Binder design against a bacterial transcriptional repressor

A phenylalanine in a loop, just after a tyrosine and a proline, marked the site on this bacterial transcriptional repressor where a helical minibinder of 86 residues was modelled. All structures and effects described here came from computation, not from experiment.

Target sequence: MSCEDETAELLRQGGHKVTPQRLLILRALRHANGHVTAARIAEEVREQYPFVDVSTVYRTLDVLKRMRLVTGTDMGAGDAVFEWAAPRPHHHLICASCGDVAELGHSYLECLAERIRTDFEFAPDLHHFAIFGLCKECRGAESADDDAP

Starting binder: NFLEKIAEEVFDEDEKEFFSNFIKQIEKAKNGELSKEEFLKLLKFAANYYYDYAKLGDEYNEKMKQIAYELLKDVIKLYIEFLKKQ

The two are predicted to dock like this:
Amino acid sequence: MSCEDETAELLRQGGHKVTPQRLLILRALRHANGHVTAARIAEEVREQYPFVDVSTVYRTLDVLKRMRLVTGTDMGAGDAVFEWAAPRPHHHLICASCGDVAELGHSYLECLAERIRTDFEFAPDLHHFAIFGLCKECRGAESADDDAP
Amino acid sequence: NFLEKIAEEVFDEDEKEFFSNFIKQIEKAKNGELSKEEFLKLLKFAANYYYDYAKLGDEYNEKMKQIAYELLKDVIKLYIEFLKKQ
Repeated sequence: MSCEDETAELLRQGGHKVTPQRLLILRALRHANGHVTAARIAEEVREQYPFVDVSTVYRTLDVLKRMRLVTGTDMGAGDAVFEWAAPRPHHHLICASCGDVAELGHSYLECLAERIRTDFEFAPDLHHFAIFGLCKECRGAESADDDAP
Repeated sequence: NFLEKIAEEVFDEDEKEFFSNFIKQIEKAKNGELSKEEFLKLLKFAANYYYDYAKLGDEYNEKMKQIAYELLKDVIKLYIEFLKKQ
């Protein structure tokens, strides 16, 4: 059974119609190797299905987000970006200045998850975090006058 | 027409929008408004559309397969008529 067959089955089990357009949108997400906009997804799908409206892409992404197969992150500077949700948790550090993205291993959040579990008696569902800050390059540009001991 | 009426009874909003755009291309073909290259793209798309739904195999997609088959037949007929004019 191919990865596409498995994805189609997940859609059916979630009570959603499986259409070729939805499968092409999923393929574009999986091939992006990271973050992609809905506009970029629409461009790729239209190579095979030229009549797909961008609204169809957004509605499909919304369905996939509700199923936790896709994550969406508002970058603040334009369209939201979307990423295929891996079965294992993974997280991102996002530079608020330049938009650069680095991977953050789940191990960095394990202590946070344990403290939440203990202090709030709450089982956190940590599978995709986006932590905004400044990357090394942008941090250096803004703190050029800072003389650290 | 008949295909549009069936589409309204079967399709959700995403497929209605898609179907409408597809029908517009078929109307252009009927009116002689497509180049040979554009016509071949339409024919290839119509065949892929049928094939993609035929692979999916559930009750909803069986109905969509039947609709796609009728559209493919219409596009093939139009392409044969186009070739006769060459």

Each design carried a few replacements in the template, the best binder up to that point, and was compared with it.

The first design combined E17D and L56Q. Binder Glu17 had formed a salt bridge with target Arg59 and a hydrogen bond with Ser55, while binder Leu56 lay against target Val18, Thr19 and Pro20. The predicted result for binding was a loss relative to the template. No reliable pose emerged. Aspartate may have been too short for the bridge, or glutamine too polar for the patch.

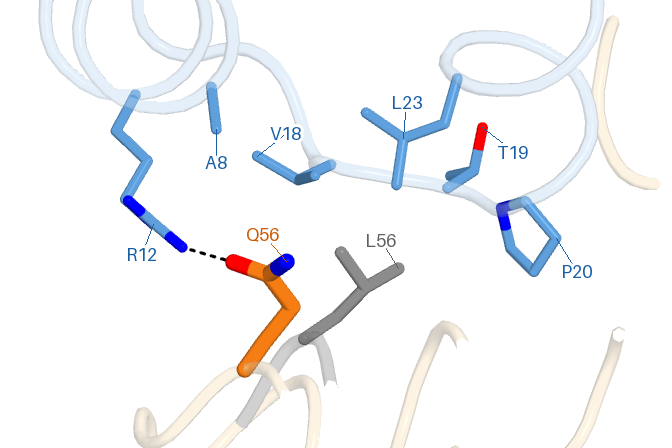
L56Q beside target Val18, Thr19 and Pro20, with the old side chain gray, the new one orange and target residues blue. Throughout, dashed lines are the polar contacts of just the one model drawn; the text counts only contacts that most of the models share.

D14W and F18L replaced an aspartate paired with target Arg22 and a phenylalanine resting on target Tyr49 and Val52. The modelled interaction was essentially unaffected, and the template stayed. Trp14 lay against target Arg59 and Val63, and Leu18 still reached Val52, so new packing perhaps offset the lost salt bridge.

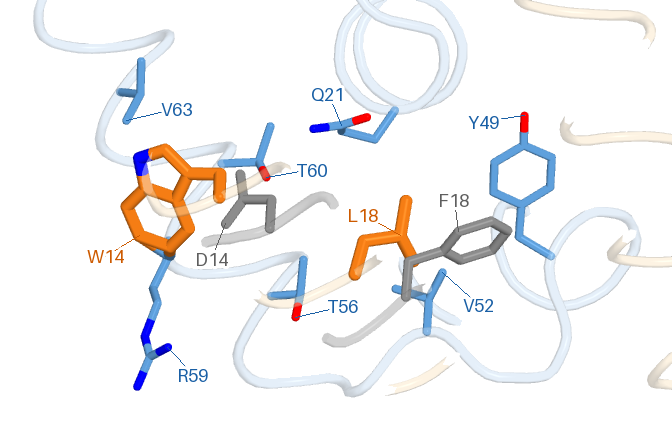
D14W and F18L with target Tyr49, Val52, Arg59 and Val63.

E13Y and N61F changed a glutamate that grazed target Arg59 and an asparagine hydrogen-bonded to the backbone of target Val18. With these swapped in, the binder was predicted to be weaker. Its placement was uncertain, but a phenylalanine side chain could not have supplied that hydrogen bond.

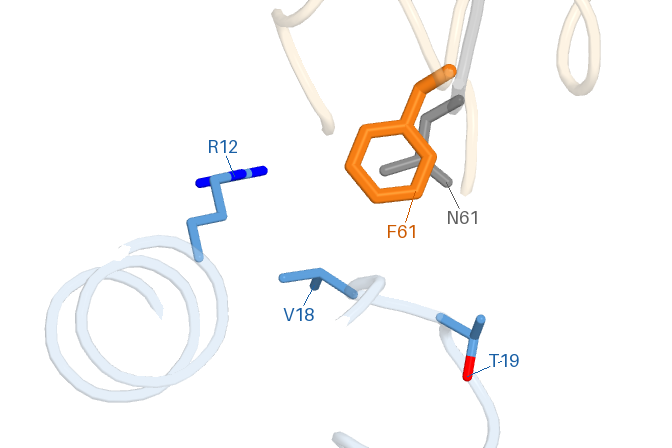
N61F, overlaid on the template's pose, near target Arg12, Val18 and Thr19.

F18N, F22L and L56Y altered the ring on target Tyr49 and Val52, a residue with no steady contact, and the leucine beside target Pro20. Against the template, this design lost on predicted affinity. It had no dependable pose, possibly because asparagine made a nonpolar contact polar or because tyrosine fitted the leucine's place poorly.

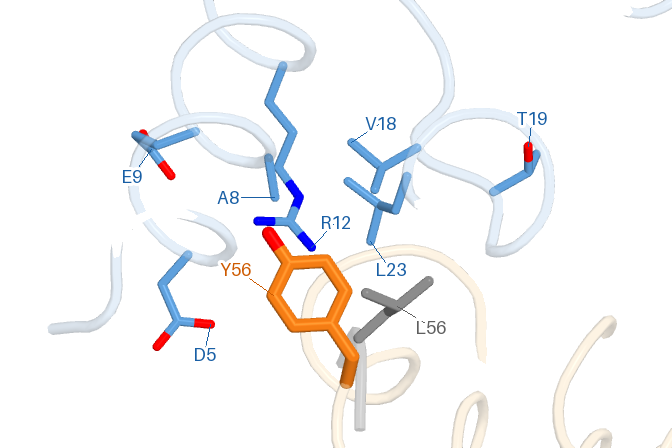
L56Y, overlaid on the template's pose, near target Arg12, Val18 and Thr19.

N21F, Y49T and L56T came next. Binder Asn21 had hydrogen-bonded to the backbone of target Phe51, binder Tyr49 had met the target's own Tyr49, and binder Leu56 had covered the Pro20 patch. The computed effect on binding was unfavorable. Without a trustworthy pose, the missing hydrogen bond and the reduced nonpolar surface were both plausible causes.

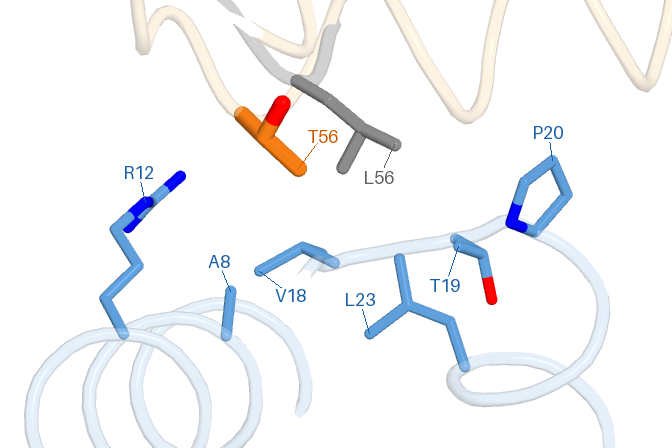
L56T with target Val18, Thr19 and Pro20.

Y49E, A54V and Q66K changed the tyrosine facing target Tyr49 and two positions without steady contacts. The predicted result was a drop in binding, and the complex could not be placed with confidence. A charge against the target's aromatic ring may have been costly, though effects on the binder's fold could not be excluded.

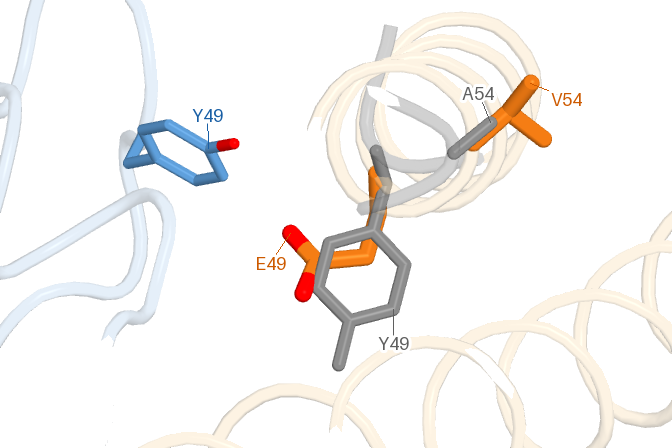
Y49E and A54V with target Tyr49.

F22Y and F45T altered one phenylalanine with no lasting target contact and another spanning target Tyr49, Pro50 and Phe51. The interaction was predicted to be about unchanged, so the template was retained. Thr45 touched only Phe51, but binder Asn48 gained a backbone hydrogen bond with target Tyr49, which may have compensated.

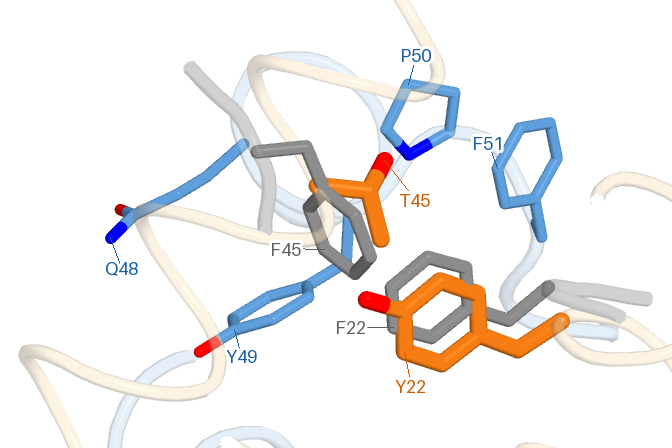
F45T and F22Y with target Tyr49, Pro50 and Phe51.

D12N, L56M and Y60N replaced an aspartate paired with target Arg22, the leucine on the Pro20 patch, and a tyrosine lying against target Lys17. The binder ended up weaker in the prediction, with no settled pose. Losing a charge, a branched side chain or a ring could each have contributed.

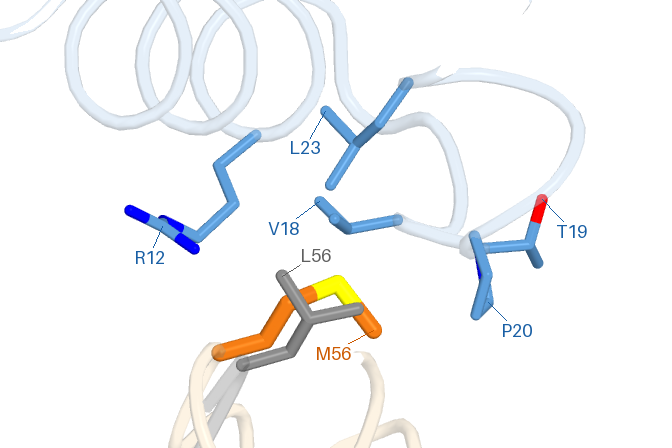
L56M with target Val18, Thr19 and Pro20.

E17K and D58N changed the glutamate bridging to target Arg59 and an aspartate that only brushed target Arg12. This design fell behind the template on predicted affinity. No convincing pose was found. Lysine would have put a positive charge beside Arg59, a likely liability despite the nearby target Asp53.

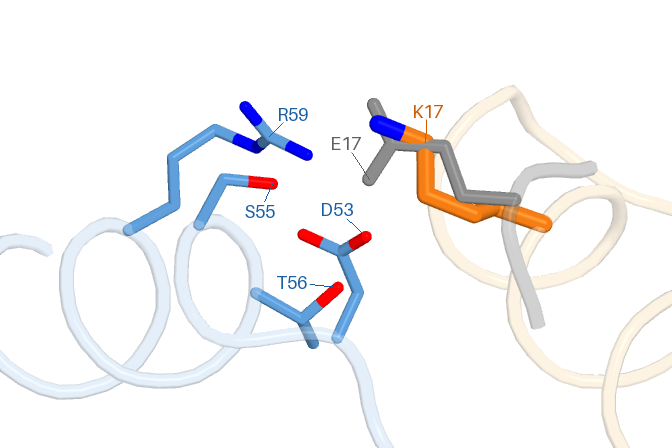
E17K with target Asp53, Ser55 and Arg59.

F18L, L43Y and Y49I altered the phenylalanine on target Tyr49 and Val52, a leucine without steady contact, and the tyrosine on target Tyr49. The computed effect on binding was favorable, and this design became the template. Leu18 met target Phe51 and Val52, Ile49 met target Pro20 and Tyr49, and Tyr43 made no steady contact. Binder Glu8 and Phe11 also gained backbone hydrogen bonds with target Lys17. Branched aliphatic side chains may have nested better among the target's rings, although F18L had earlier only tied when paired with D14W.

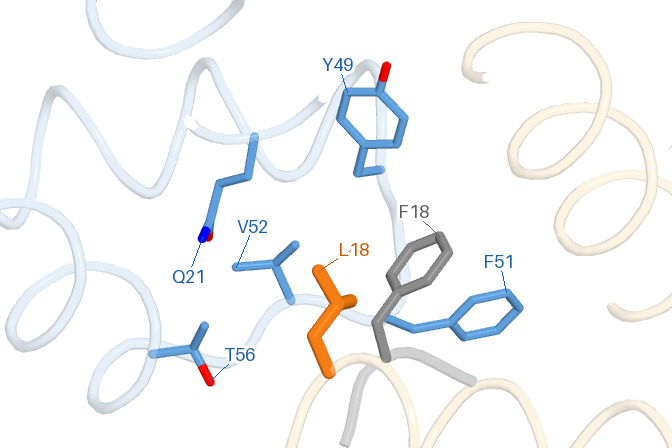
F18L with target Tyr49, Phe51 and Val52.

F11W and D12E changed neighboring loop residues, the first making a backbone hydrogen bond with target Lys17 and the second a salt bridge with target Arg22. The predicted result was a large loss relative to the template. No pose was reliable, but enlarging both side chains may have disturbed the loop.

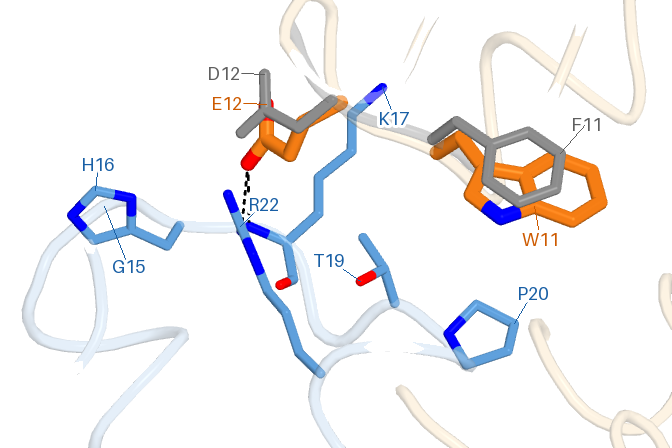
D12E and F11W with target Lys17 and Arg22.

E8N and N48R replaced a glutamate with a backbone hydrogen bond to target Lys17 and an asparagine hydrogen-bonded to target Gln48 and Tyr49. The modelled interaction was favored, and both replacements entered the template. Asn8 had no steady contact, while Arg48 lay along target Gln48 and hydrogen-bonded to it, despite the like charge of target Arg27 nearby. The pose shifted, letting binder Asp14 reach target Gln21 and Thr56 and form a salt bridge with Arg59. This repositioning may have accounted for the gain.

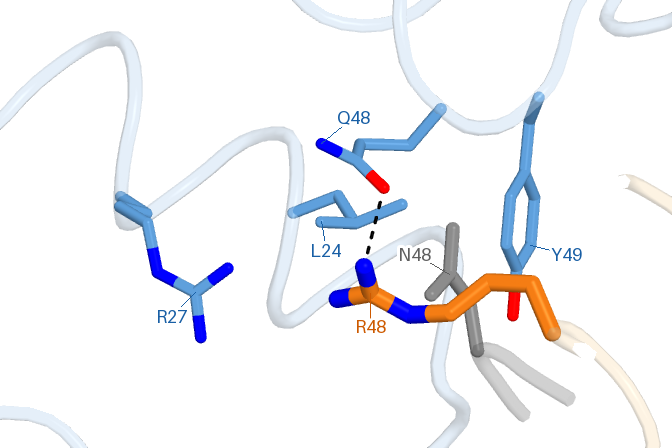
N48R with target Arg27, Gln48 and Tyr49.

D12E, Q25R and Y60F altered residues touching target Arg22, Phe51 and Lys17, respectively. With these swapped in, the binder was predicted to be stronger, and it became the template. Glu12 now paired with target Lys17, Arg25 stayed on Phe51, and Phe60 covered both Lys17 and Thr19. Binder Asp14 also gained a hydrogen bond to target Thr56. The fuller engagement of Lys17 probably helped, and the result suggested that D12E had not been solely responsible for the loss seen with F11W.

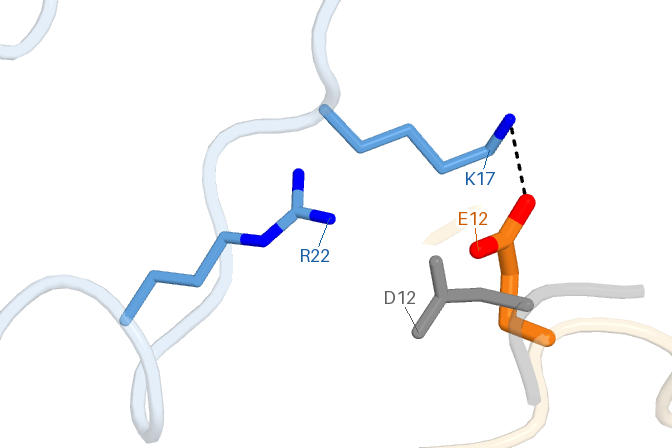
D12E with target Lys17 and Arg22.

E17I, K44R and Y53W changed the glutamate paired with target Arg59, a lysine without steady contact, and a tyrosine on target Pro20. This design lost heavily on predicted affinity. Ile17 made only glancing contacts, Arg44 made no steady ones, and Trp53 spread onto target Thr19 as binder Phe60 left it. Both the missing salt bridge and the larger ring were possible causes.

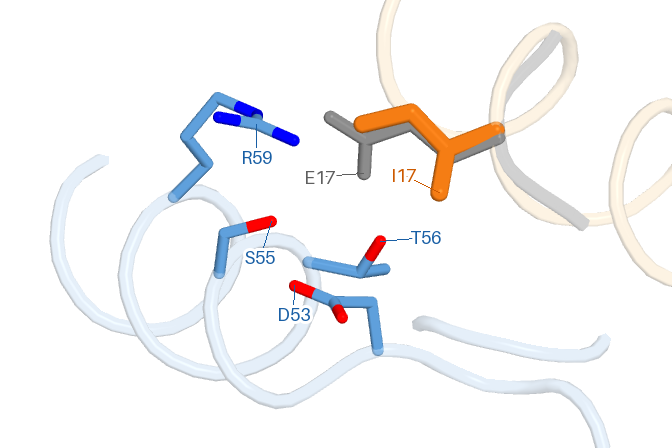
E17I with target Asp53, Ser55, Thr56 and Arg59.

E13Q, E17D and Y53L replaced two glutamates touching target Arg59 and the tyrosine on target Pro20. The computed effect on binding was strongly unfavorable, and the pose was undetermined. Less charge and reach toward Arg59, or poorer cover of Pro20, might have explained it.

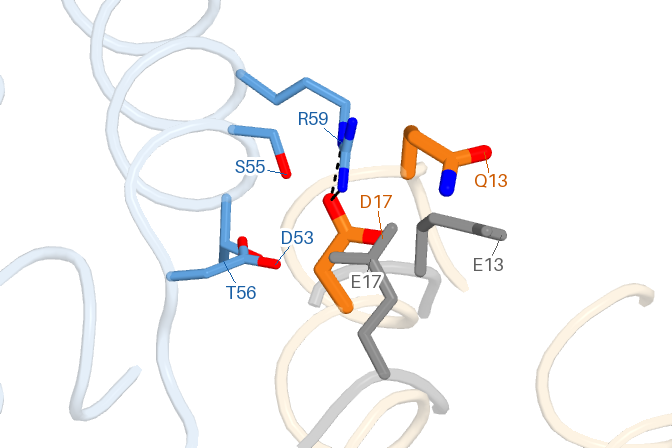
E17D and E13Q with target Asp53, Ser55, Thr56 and Arg59.

I26V and Y53W altered an isoleucine with no steady target contact and, again, the tyrosine on target Pro20. The predicted result was a steep loss of binding. Trp53 touched target Thr19 and Pro20. Binder Glu12 switched from target Lys17 to Arg22, and binder Asp14 left target Thr56. Since both designs containing Trp53 fared badly, its bulk may have unsettled the interface, though it was never tested alone.

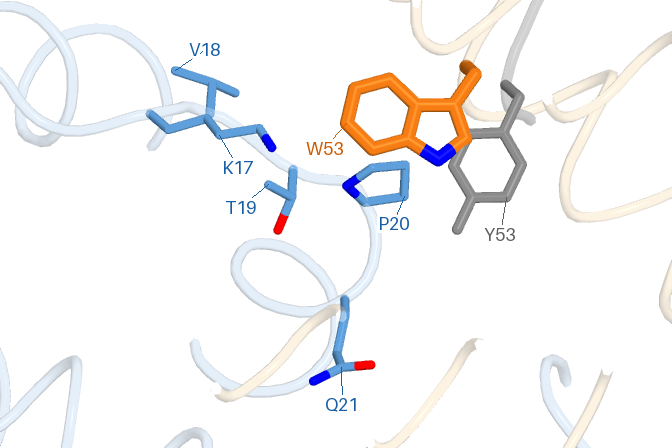
Y53W with target Thr19, Pro20 and Gln21.

E17H and N21W removed the side chains that had bonded to target Arg59 and to the backbone of target Phe51. The modelled interaction was disfavored. His17 scarcely reached the target, while Trp21 rested on target Pro50 and Phe51, and binder Arg25 lost contact with Phe51. The added aromatic surface apparently did not repay the lost polar bonds.

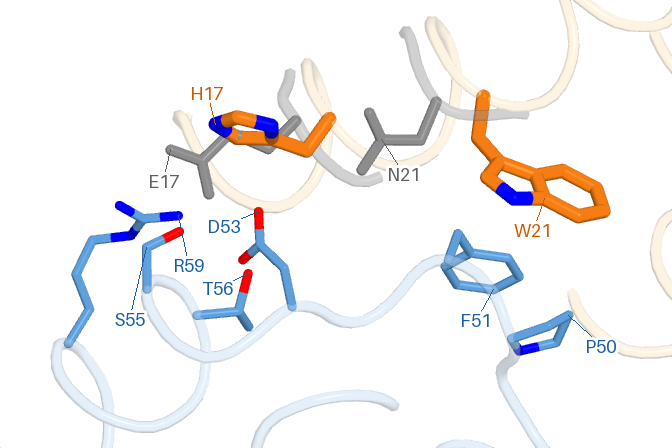
E17H and N21W with target Pro50, Phe51, Asp53 and Arg59.

E17S, R25Y and R48T changed residues touching target Arg59, Phe51 and Gln48, respectively. The binder ended up much weaker in the prediction. Ser17 hydrogen-bonded to target Thr56, Tyr25 stayed on Phe51, and Thr48 touched Gln48 and Tyr49 without a hydrogen bond. Binder Asp14 also lost its salt bridge to Arg59, and the departure of both acids from that arginine was a likely cause.

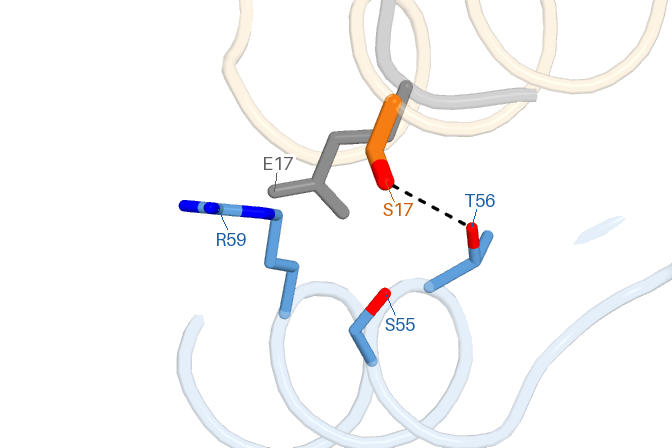
E17S near target Ser55, Thr56 and Arg59, with the old binder overlaid on the new pose.

R25K, R48K and F60E replaced the arginines on target Phe51 and Gln48 and the ring over target Lys17 and Thr19. Against the template, this design lost on predicted affinity. The lysines kept the arginines' contacts, but Glu60 no longer covered Thr19 and formed no salt bridge with Lys17. Binder Asp14 lost its bonds to target Thr56 and Arg59, which, with the missing ring, may have explained the decline.

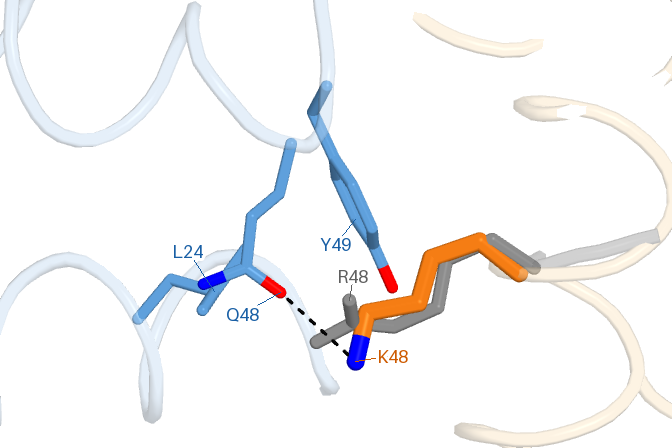
R48K with target Leu24, Gln48 and Tyr49.

The best design overall was therefore the template carrying E8N, D12E, F18L, Q25R, L43Y, N48R, Y49I and Y60F. It had a confidently modelled interface and was predicted to bind far better than the starting binder.

Final binder: NFLEKIANEVFEEDEKELFSNFIKRIEKAKNGELSKEEFLKLYKFAARIYYDYAKLGDEFNEKMKQIAYELLKDVIKLYIEFLKKQ

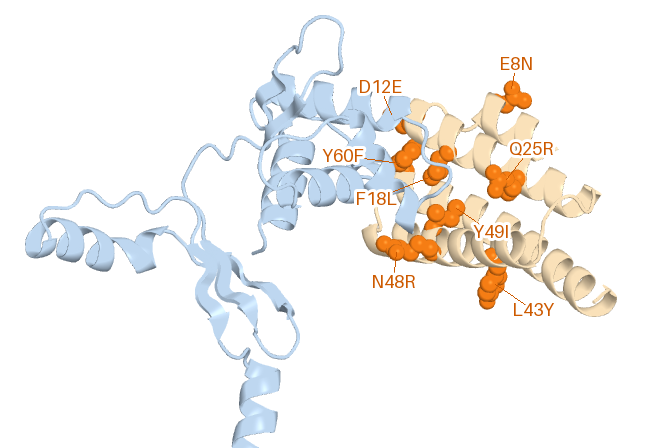
The whole final complex, with the target pale blue, the binder pale orange and side chains that differ from the start as orange spheres.

The predictions favored nonpolar cover on two target patches, although replacements always came in groups and single preferences remained inferences. Around target Tyr49 and Phe51, they favored branched aliphatic residues at binder positions 18 and 49, supported by Phe45, with binder Asn21 bonding to the loop backbone and Arg48 to target Gln48. Along target Lys17 to Pro20, they favored binder Tyr53, Leu56 and Phe60, with Asn61 bonding to the backbone of target Val18.

They also favored acids facing the target's basic residues: binder Glu12 at Lys17, Asp14 at Arg22 and Arg59, and Glu17 at Arg59. Every design that replaced binder Glu17 or Leu56 was predicted to bind worse, even when the new residue was chemically similar. The other changes to avoid, by these predictions, were tryptophan at binder positions 11 and 53, aromatic rings in place of Asn21 or Asn61, and asparagine, threonine or glutamate where they were tried at positions 18, 49 and 60.